User: A tyrosine near the start of the target chain lies against both helices of a small binder. The target is a DUF2202 domain-containing protein from Bacillota, possibly just one domain of it.

Target sequence: MLTYAMQDETIARAEYDLILSTYGSVRPFTNIIRAEESHMEALLPLFEAYGIAVPADESASLLAAVPTLTEAYQTGVNAEVNNIAMYETFLDQDLPDNVRLVFESLMRASENHLRAFQNRL

Starting binder: NPATPAEIRQAADNVGMANLHFERVERLYRASRPGSLRRETNRAVLIRAGRRYQIETRRFIEALQ

The predicted pose of the binder on its target:
Amino acid sequence: MLTYAMQDETIARAEYDLILSTYGSVRPFTNIIRAEESHMEALLPLFEAYGIAVPADESASLLAAVPTLTEAYQTGVNAEVNNIAMYETFLDQDLPDNVRLVFESLMRASENHLRAFQNRL
Amino acid sequence: NPATPAEIRQAADNVGMANLHFERVERLYRASRPGSLRRETNRAVLIRAGRRYQIETRRFIEALQ
């Protein structure tokens, strides 16, 4: 679960970074990319606690060009819907309390991000 | 360089997670109304989850070699 979650957060950050590089400092990507970096940092103590190696960032090969700003906002919606579904899947599992608390927090943050992207469509 | 037993177990676990994740997105897709904007979004997310499952399956196969 932890490596899978870290990889999904890493992909989302990379997608948002590409969009910012393409279109400049466009809201809400400026705020949400920082939140994605914080999500990755929130996961790190769990890797240490369970002795799990942090996965390599292989996200660059997974990115697609985003030709319009509307498609950029839709990419944000898709990424956040994907992450919410991931965390709901994991929260249906029997989890240690510390892992459950982190995943619940990150899922709530993704729900907020989803609304922000939806408001731009 | 062969993968360690721990790396193989992690790759297998990730395939399992990708499968469960895909199944949840598939349920969201099926529950959404055909022709709605929600269905269109869920279709895109389903494709994304399917790609993740393919990637994790490939990683697992490569770890076994």
């Amino acid at each position: 679960m932890l490596t899978y979650a870290m990889q999904d957060e890493t992909i989302a950050r990379a997608e948002y970074d590409l969009i910012l590089s393409t279109y400049g400092s466009v809201r809400p990507f400026t705020n949400i990319i920082r939140a994605e970096e914080s999500h990755m940092e929130a996961l790190l103590p769990l890797f240490e606690a369970y002795g799990i190696a942090v996965p390599a960032d292989e996200s660059a090969s997974l990115l697609a060009a985003v030709p319009t700003l509307t498609e950029a906002y839709q990419t944000g919606v898709n990424a956040e819907v994907n992450n919410i579904a991931m965390y709901e899947t994991f929260l249906d599992q029997d989890l240690p309390d510390n892992v459950r608390l982190v995943f619940e927090s990150l899922m709530r943050a993704s729900e907020n991000h989803l609304r922000a992207f939806q408001n731009r469509l | 360089n062969p993968a360690t037993p721990a790396e193989i177990r992690q790759a297998a676990d990730n395939v399992g997670m990708a499968n469960l994740h895909f199944e949840r997105v598939e349920r969201l897709y099926r529950a959404s109304r055909p022709g709605s904007l929600r269905r269109e979004t869920n279709r895109a997310v389903l494709i994304r989850a399917g790609r993740r499952y393919q990637i994790e399956t490939r990683r697992f196969i490569e770890a076994l070699q």

How do they fit together?

Model: Every structure and outcome here is a computed prediction, with no assay behind it. That tyrosine is the target's Tyr4. The binder's first helix meets it with Met17, Ala18 and His21, and the second with Arg52. The binder's Arg24, Arg48, Arg52 and Arg59 pair with acidic target side chains. Each step mutates the working design, meaning the best binder so far.

User: Would aspartate in place of Arg48, with glutamine in place of Arg52, help or hurt binding?

Model: Hurt, and badly, by prediction. Arg48 forms a salt bridge with the target's Glu15, while Arg52 forms one with Asp8 and hydrogen bonds to Gln7 and the Tyr4 backbone. The variant has no reliable pose. Removing positive charges and adding a negative one probably suits this acidic patch poorly.

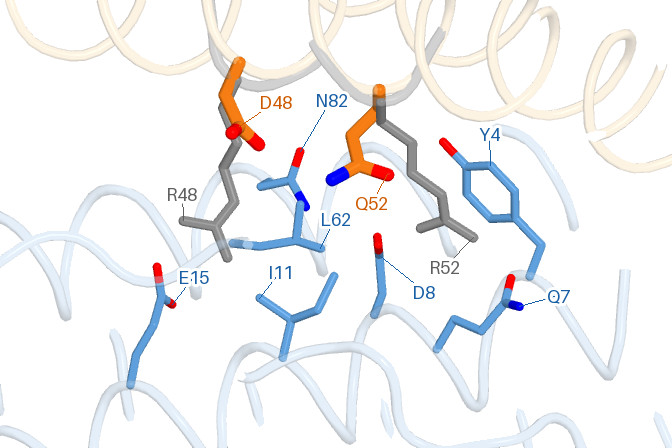
Aspartate in place of Arg48 and glutamine in place of Arg52, overlaid on the starting pose near target Asp8 and Glu15, with old side chains gray, new ones orange and target residues blue. Dashes in these pictures mark polar contacts in a single prediction; some don't hold up in repeat predictions, and the text doesn't count them.

User: What does phenylalanine in place of His21 do to affinity?

Model: It reduces predicted affinity. Both rings rest against the target's Asn82, Ala85 and Met86, but histidine also hydrogen bonds to Tyr4 and Asn82. Phenylalanine has no ring nitrogens to do that, which suggests that filling the space is not enough.

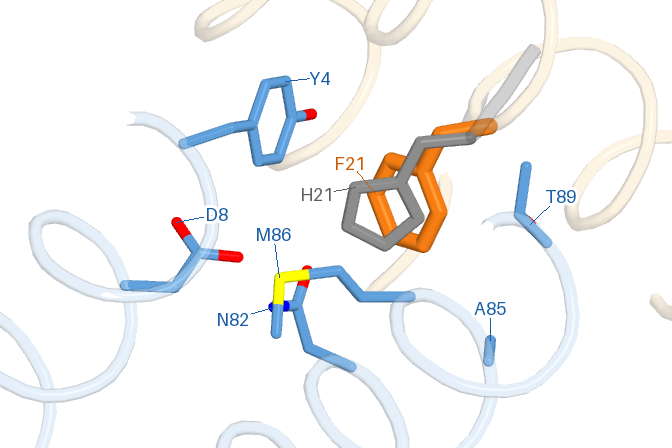
Phenylalanine in place of His21, beside target Tyr4, Asn82, Ala85 and Met86.

User: With glutamate in place of Arg39, the binder holds the target about as well as the working design. True or false?

Model: True, as modelled. Neither side chain keeps contact with the target, which may be why reversing the charge matters so little. The mutation is not kept at this step.

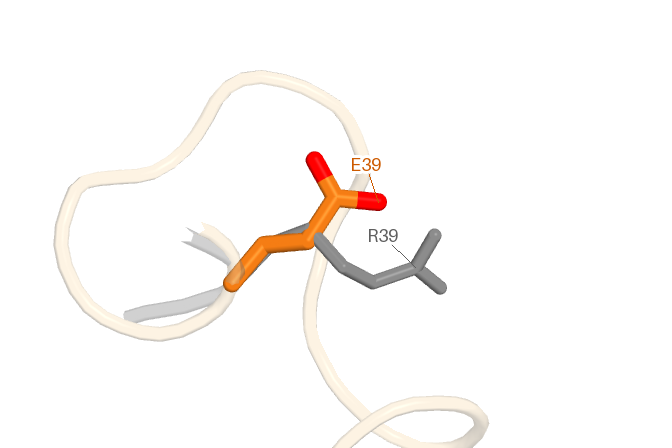
Glutamate in place of Arg39, with no target residue close enough to draw.

User: Is it a downgrade to put methionine in place of Leu20, valine in place of His21 and alanine in place of Arg59?

Model: Yes, a predicted downgrade. Position 20 only grazes the target either way. Valine touches the target's Tyr4, Met86 and Thr89 but lacks histidine's hydrogen bonds, and alanine gives up the salt bridge to Glu58. Either loss could be responsible.

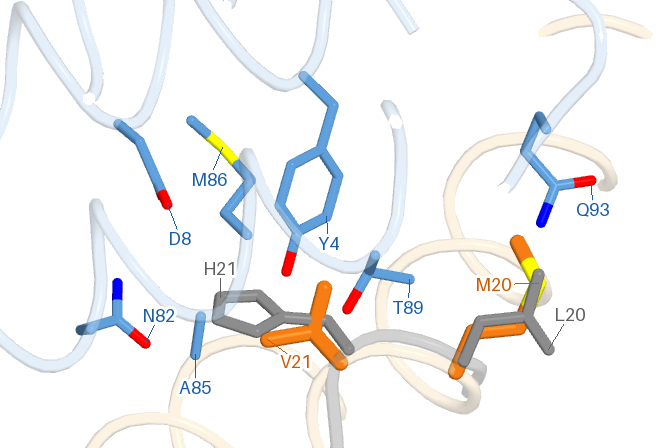
Valine in place of His21 and methionine in place of Leu20, near target Tyr4, Met86, Thr89 and Gln93.

User: Would lysine in place of Gly16 help or hurt?

Model: It is predicted to help, and joins the working design. Neither residue makes lasting contact with the target, although the binder's Arg59 gains a hydrogen bond to the target's Gln7. Lysine favors a helix more than glycine does, so it may steady the first helix.

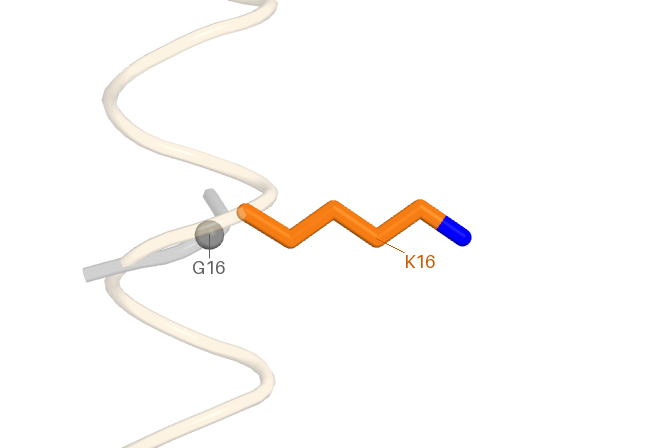
Lysine in place of Gly16, with no target residue within drawing range.

User: What happens to affinity with glutamate in place of Leu20, leucine in place of Arg24 and lysine in place of Arg48?

Model: Predicted affinity falls sharply. Arg24 pairs with the target's Glu88 and Asp92 and hydrogen bonds to Thr89, none of which leucine can do. Glutamate brings negative charge near those acids, and lysine has less reach than Arg48 for the target's Glu15. No dependable pose emerges, so these are only possible causes.

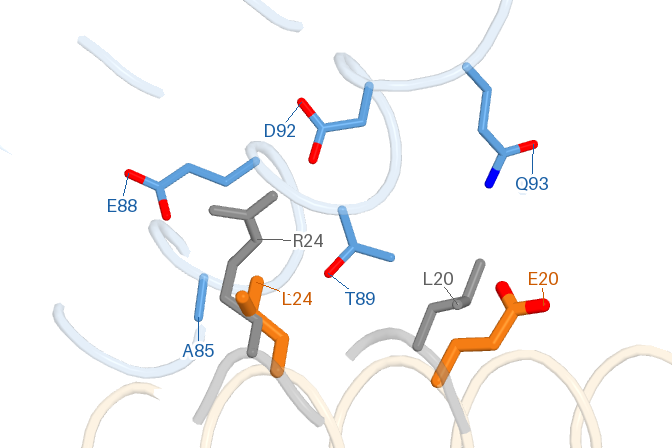
Leucine in place of Arg24 and glutamate in place of Leu20, near target Glu88, Thr89 and Asp92.

User: Lysine in place of Asn19, glutamate in place of Arg39 and arginine in place of Glu40 leave binding about equal. True or false?

Model: False; the variant is predicted to bind better, and all three mutations carry forward. None of the old residues holds on to the target, and of the new ones only Arg40 brushes its Gln74. The contacts do not explain the gain. Glu39 alone is neutral in the earlier comparison, but its role in this combination is unknown.

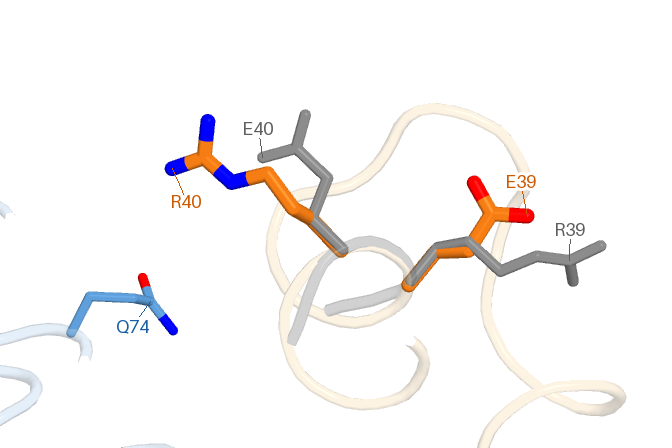
Arginine in place of Glu40 and glutamate in place of Arg39, with target Gln74.

User: Should glutamine in place of His21, with alanine in place of Arg59, count as a downgrade?

Model: Yes, a large one in the prediction. Like histidine, glutamine hydrogen bonds to the target backbone at Asn82 and Met86, and it adds bonds to Asn82 and Thr89, but it misses Tyr4. Alanine drops Arg59's bond to the target's Gln7. New hydrogen bonds evidently need not make up for what is lost.

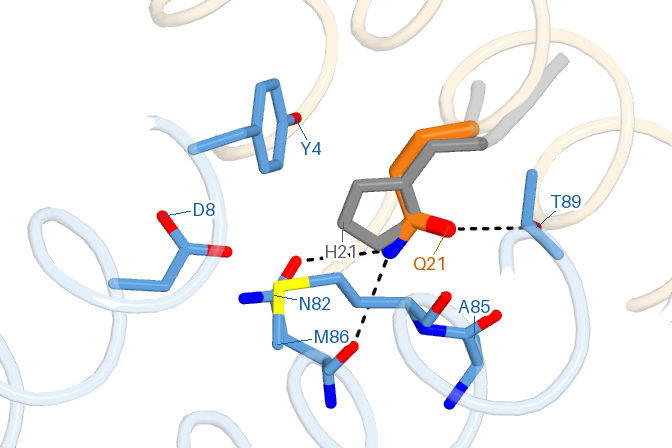
Glutamine in place of His21, among target Tyr4, Asn82, Met86 and Thr89.

User: Would lysine in place of Leu37, asparagine in place of Ala44 and lysine in place of Arg52 help or hurt?

Model: Together they are expected to hurt. Positions 37 and 44 have little or no target contact before or after. Lys52 still reaches the target's Tyr4, Gln7 and Asp8, but loses the hydrogen bond to the Tyr4 backbone. Arginine's broad tip can serve more partners at once, which may matter, though that mutation is not isolated.

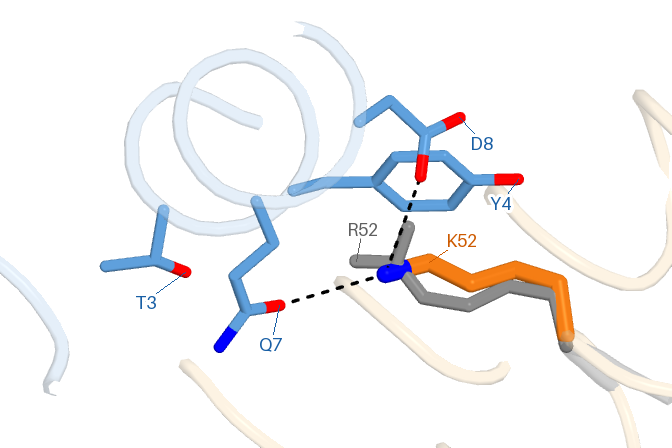
Lysine in place of Arg52, facing target Tyr4, Gln7 and Asp8.

User: How does methionine in place of Glu56 affect affinity?

Model: It lowers the computed affinity. Glutamate only skims the target's Tyr4 and Gln7, whereas methionine settles against Tyr4. Elsewhere some contacts form and others go, including the bond from the binder's His21 to the target's Met86 backbone. The contacts offer no clear cause, and closer packing here is no guarantee of improvement.

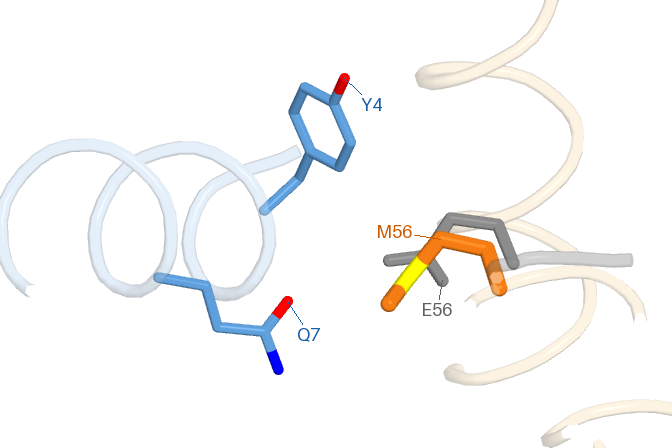
Methionine in place of Glu56, next to target Tyr4 and Gln7.

User: A binder with serine in place of Asn14, histidine in place of Ala18 and glutamine in place of Arg48 roughly matches the working design. True or false?

Model: False; its predicted binding is much weaker. Serine loses Asn14's contacts with the target's Thr3 and Tyr4, while histidine touches Tyr4 as alanine does. Uncharged glutamine loses the salt bridge to Glu15 and merely grazes Leu62. The binder's His21 also lets go of the target backbone, so the damage may be spread across the interface.

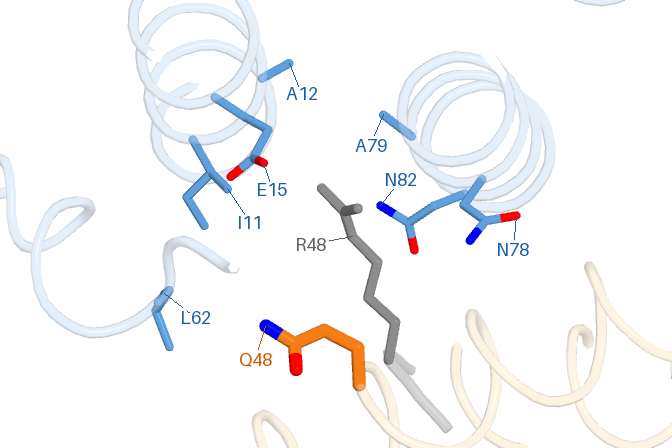
Glutamine in place of Arg48, near target Glu15, Leu62, Ala79 and Asn82.

User: Is serine in place of Asn1, with arginine in place of Ile61, a downgrade?

Model: No, a predicted upgrade, and both mutations enter the working design. Position 1 is at the binder's loop end and position 61 is in its second helix. Neither has steady target contact before or after, so the interface does not account for the improvement.

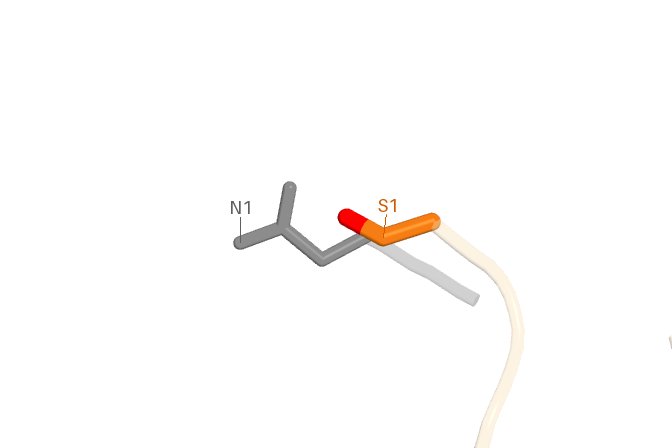
Serine in place of Asn1, with no target residue near enough to show.

User: Would tyrosine in place of His21, arginine in place of Thr41 and glycine in place of Ala44 help or hurt?

Model: Hurt, heavily, according to the prediction. His21 fits closely between the target's Tyr4, Asn82 and Met86, and Thr41 hydrogen bonds to its Gln74. Larger residues could crowd both spots, and glycine could loosen the second helix. With no trustworthy pose for the variant, this remains inference.

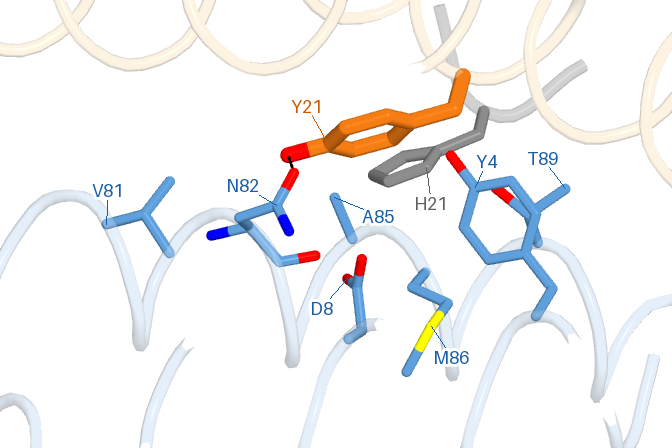
Tyrosine in place of His21, with target Tyr4, Asn82, Ala85 and Met86.

User: What does histidine in place of Lys16 do to affinity?

Model: It leaves predicted affinity about the same, so lysine stays. Lysine just brushes the target's Gln93, and histidine makes no lasting contact. That faint touch seems dispensable.

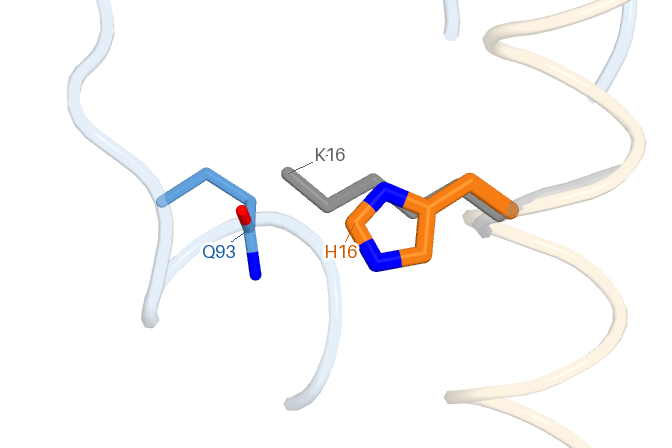
Histidine in place of Lys16, near target Gln93.

User: Glutamine in place of His21 and histidine in place of Arg52 give about the same binding as the working design. True or false?

Model: False; modelled binding is far worse. Glutamine again finds polar partners on the target but misses Tyr4. His52 still leans on Tyr4, yet loses the salt bridge to Asp8 and the bonds to Gln7 and the Tyr4 backbone. Histidine is shorter than arginine and mostly uncharged, so it probably cannot sustain that network.

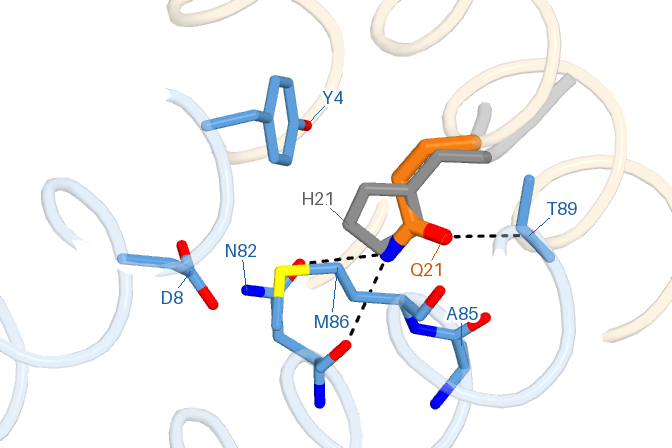
Glutamine in place of His21, shown with target Tyr4, Asn82, Met86 and Thr89.

User: Does glutamine in place of Arg24, with tryptophan in place of Arg59, amount to a downgrade?

Model: Yes, a steep predicted downgrade. Gln24 hydrogen bonds to the target's Glu88, but the salt bridges to Glu88 and Asp92 are gone. Trp59 lies against the target's Glu58 without arginine's charge pairing or its bond to Gln7. The binder's Asn14 also loses its original contacts. Neutral side chains seem poor substitutes opposite these acids.

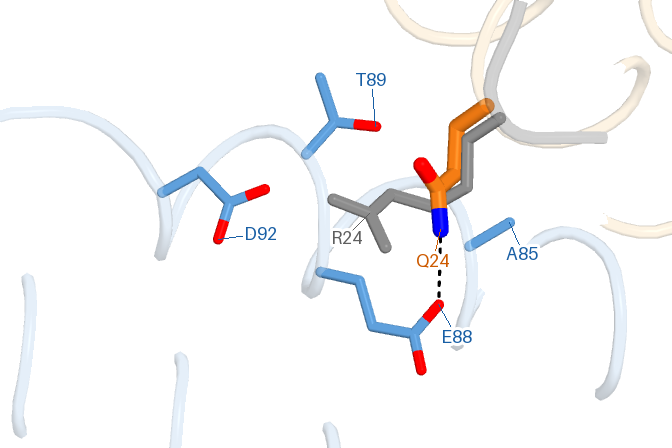
Glutamine in place of Arg24, opposite target Ala85, Glu88, Thr89 and Asp92.

User: Would glycine in place of Ala18 and lysine in place of Glu56 help or hurt?

Model: The prediction is that they hurt. Lysine gains packing on the target's Tyr4, a hydrogen bond to Gln7 and a salt bridge to Glu58. Glycine, however, nearly loses alanine's contact with Tyr4, and the binder's Asn14 slips off that ring too. Glycine may weaken the helix, but methionine at position 56 also fares worse, so losing Glu56 could contribute.

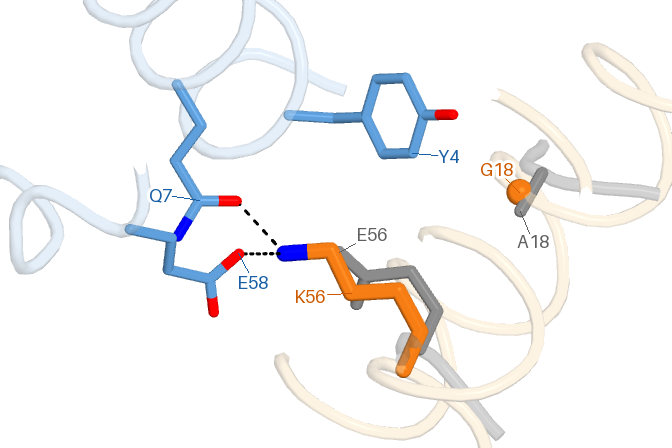
Lysine in place of Glu56 and glycine in place of Ala18, around target Tyr4, Gln7 and Glu58.

User: Where does affinity go with glutamine in place of His21 and alanine in place of Val45?

Model: Far down, as computed. Here glutamine keeps the bond to the target's Tyr4 but loses the one to the Met86 backbone. Valine covers the target's Asn78, Val81 and Asn82, whereas the smaller alanine packs only against Val81, with a backbone hydrogen bond to Asn82. Both mutations may loosen the fit, and the Tyr4 bond alone does not rescue it.

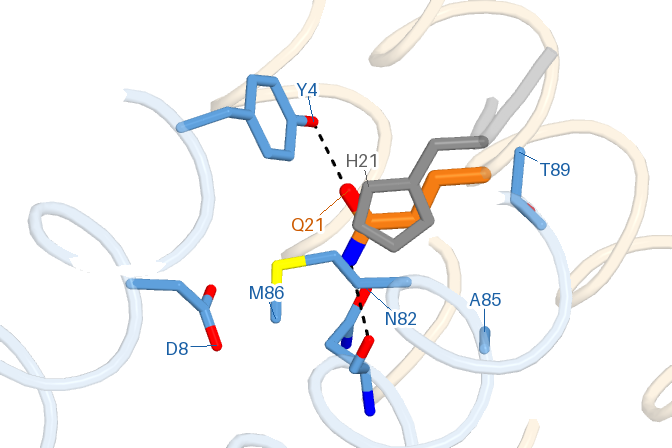
Glutamine in place of His21, bordered by target Tyr4, Asn82, Ala85 and Met86.

User: Leucine in place of Lys16 binds about as well as the working design. True or false?

Model: True, the predictions are about equal, and lysine is retained. Leucine gives up the faint touch on the target's Gln93. Since lysine, histidine and leucine fare alike, the earlier gain probably owes more to replacing glycine than to adding charge.

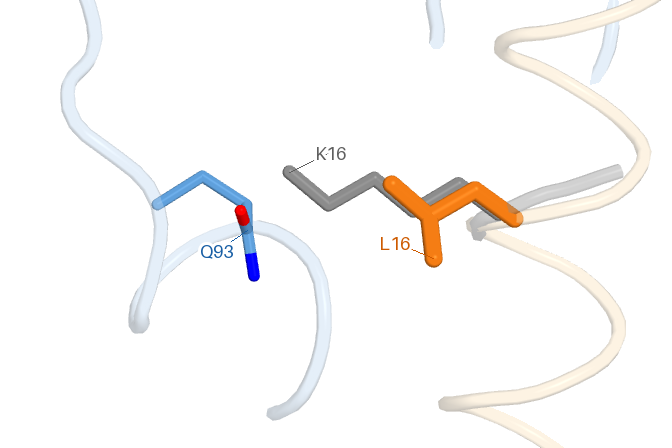
Leucine in place of Lys16, with target Gln93.

User: Which design is best overall, and what does this target want from a binder?

Model: The best has serine in place of Asn1, lysine in place of Gly16 and of Asn19, glutamate in place of Arg39, and arginine in place of Glu40 and of Ile61. It is predicted to bind far better than the start, with a confidently modelled interface.

Final binder: SPATPAEIRQAADNVKMAKLHFERVERLYRASRPGSLRERTNRAVLIRAGRRYQIETRRFREALQ

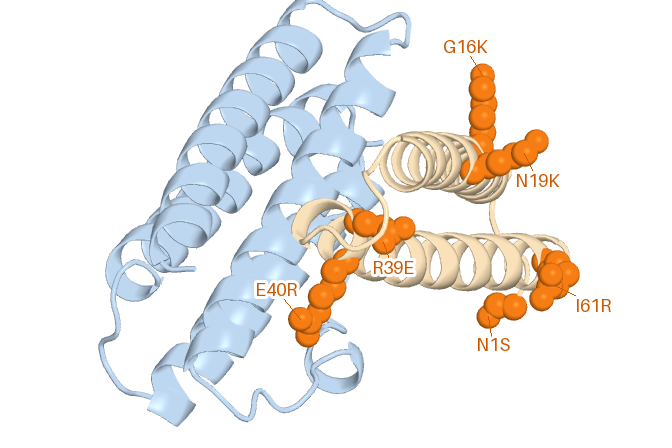
The whole final complex, with the target pale blue, the binder pale orange and side chains that differ from the start as orange spheres.

The predictions favor keeping the central contacts and refining positions with little or no target contact, such as replacing the helical glycine at 16. At binder position 21 they favor histidine, a compact ring that both packs and hydrogen bonds among the target's Tyr4, Asn82 and Met86. The binder's Asn14, Met17 and Ala18 surround Tyr4, Val45 supplies nonpolar bulk against Val81, and Thr41 offers a hydrogen bond to Gln74.

They also favor long, positive side chains opposite the target's acids: Arg24 for Glu88 and Asp92, Arg48 for Glu15, Arg52 for Asp8 and Arg59 for Glu58. These arginines are only ever changed alongside other residues, so their individual worth is uncertain. The predictions argue against neutralizing them, trading them for lysine at 48 or 52, replacing His21, or giving up Glu56 merely to add contacts.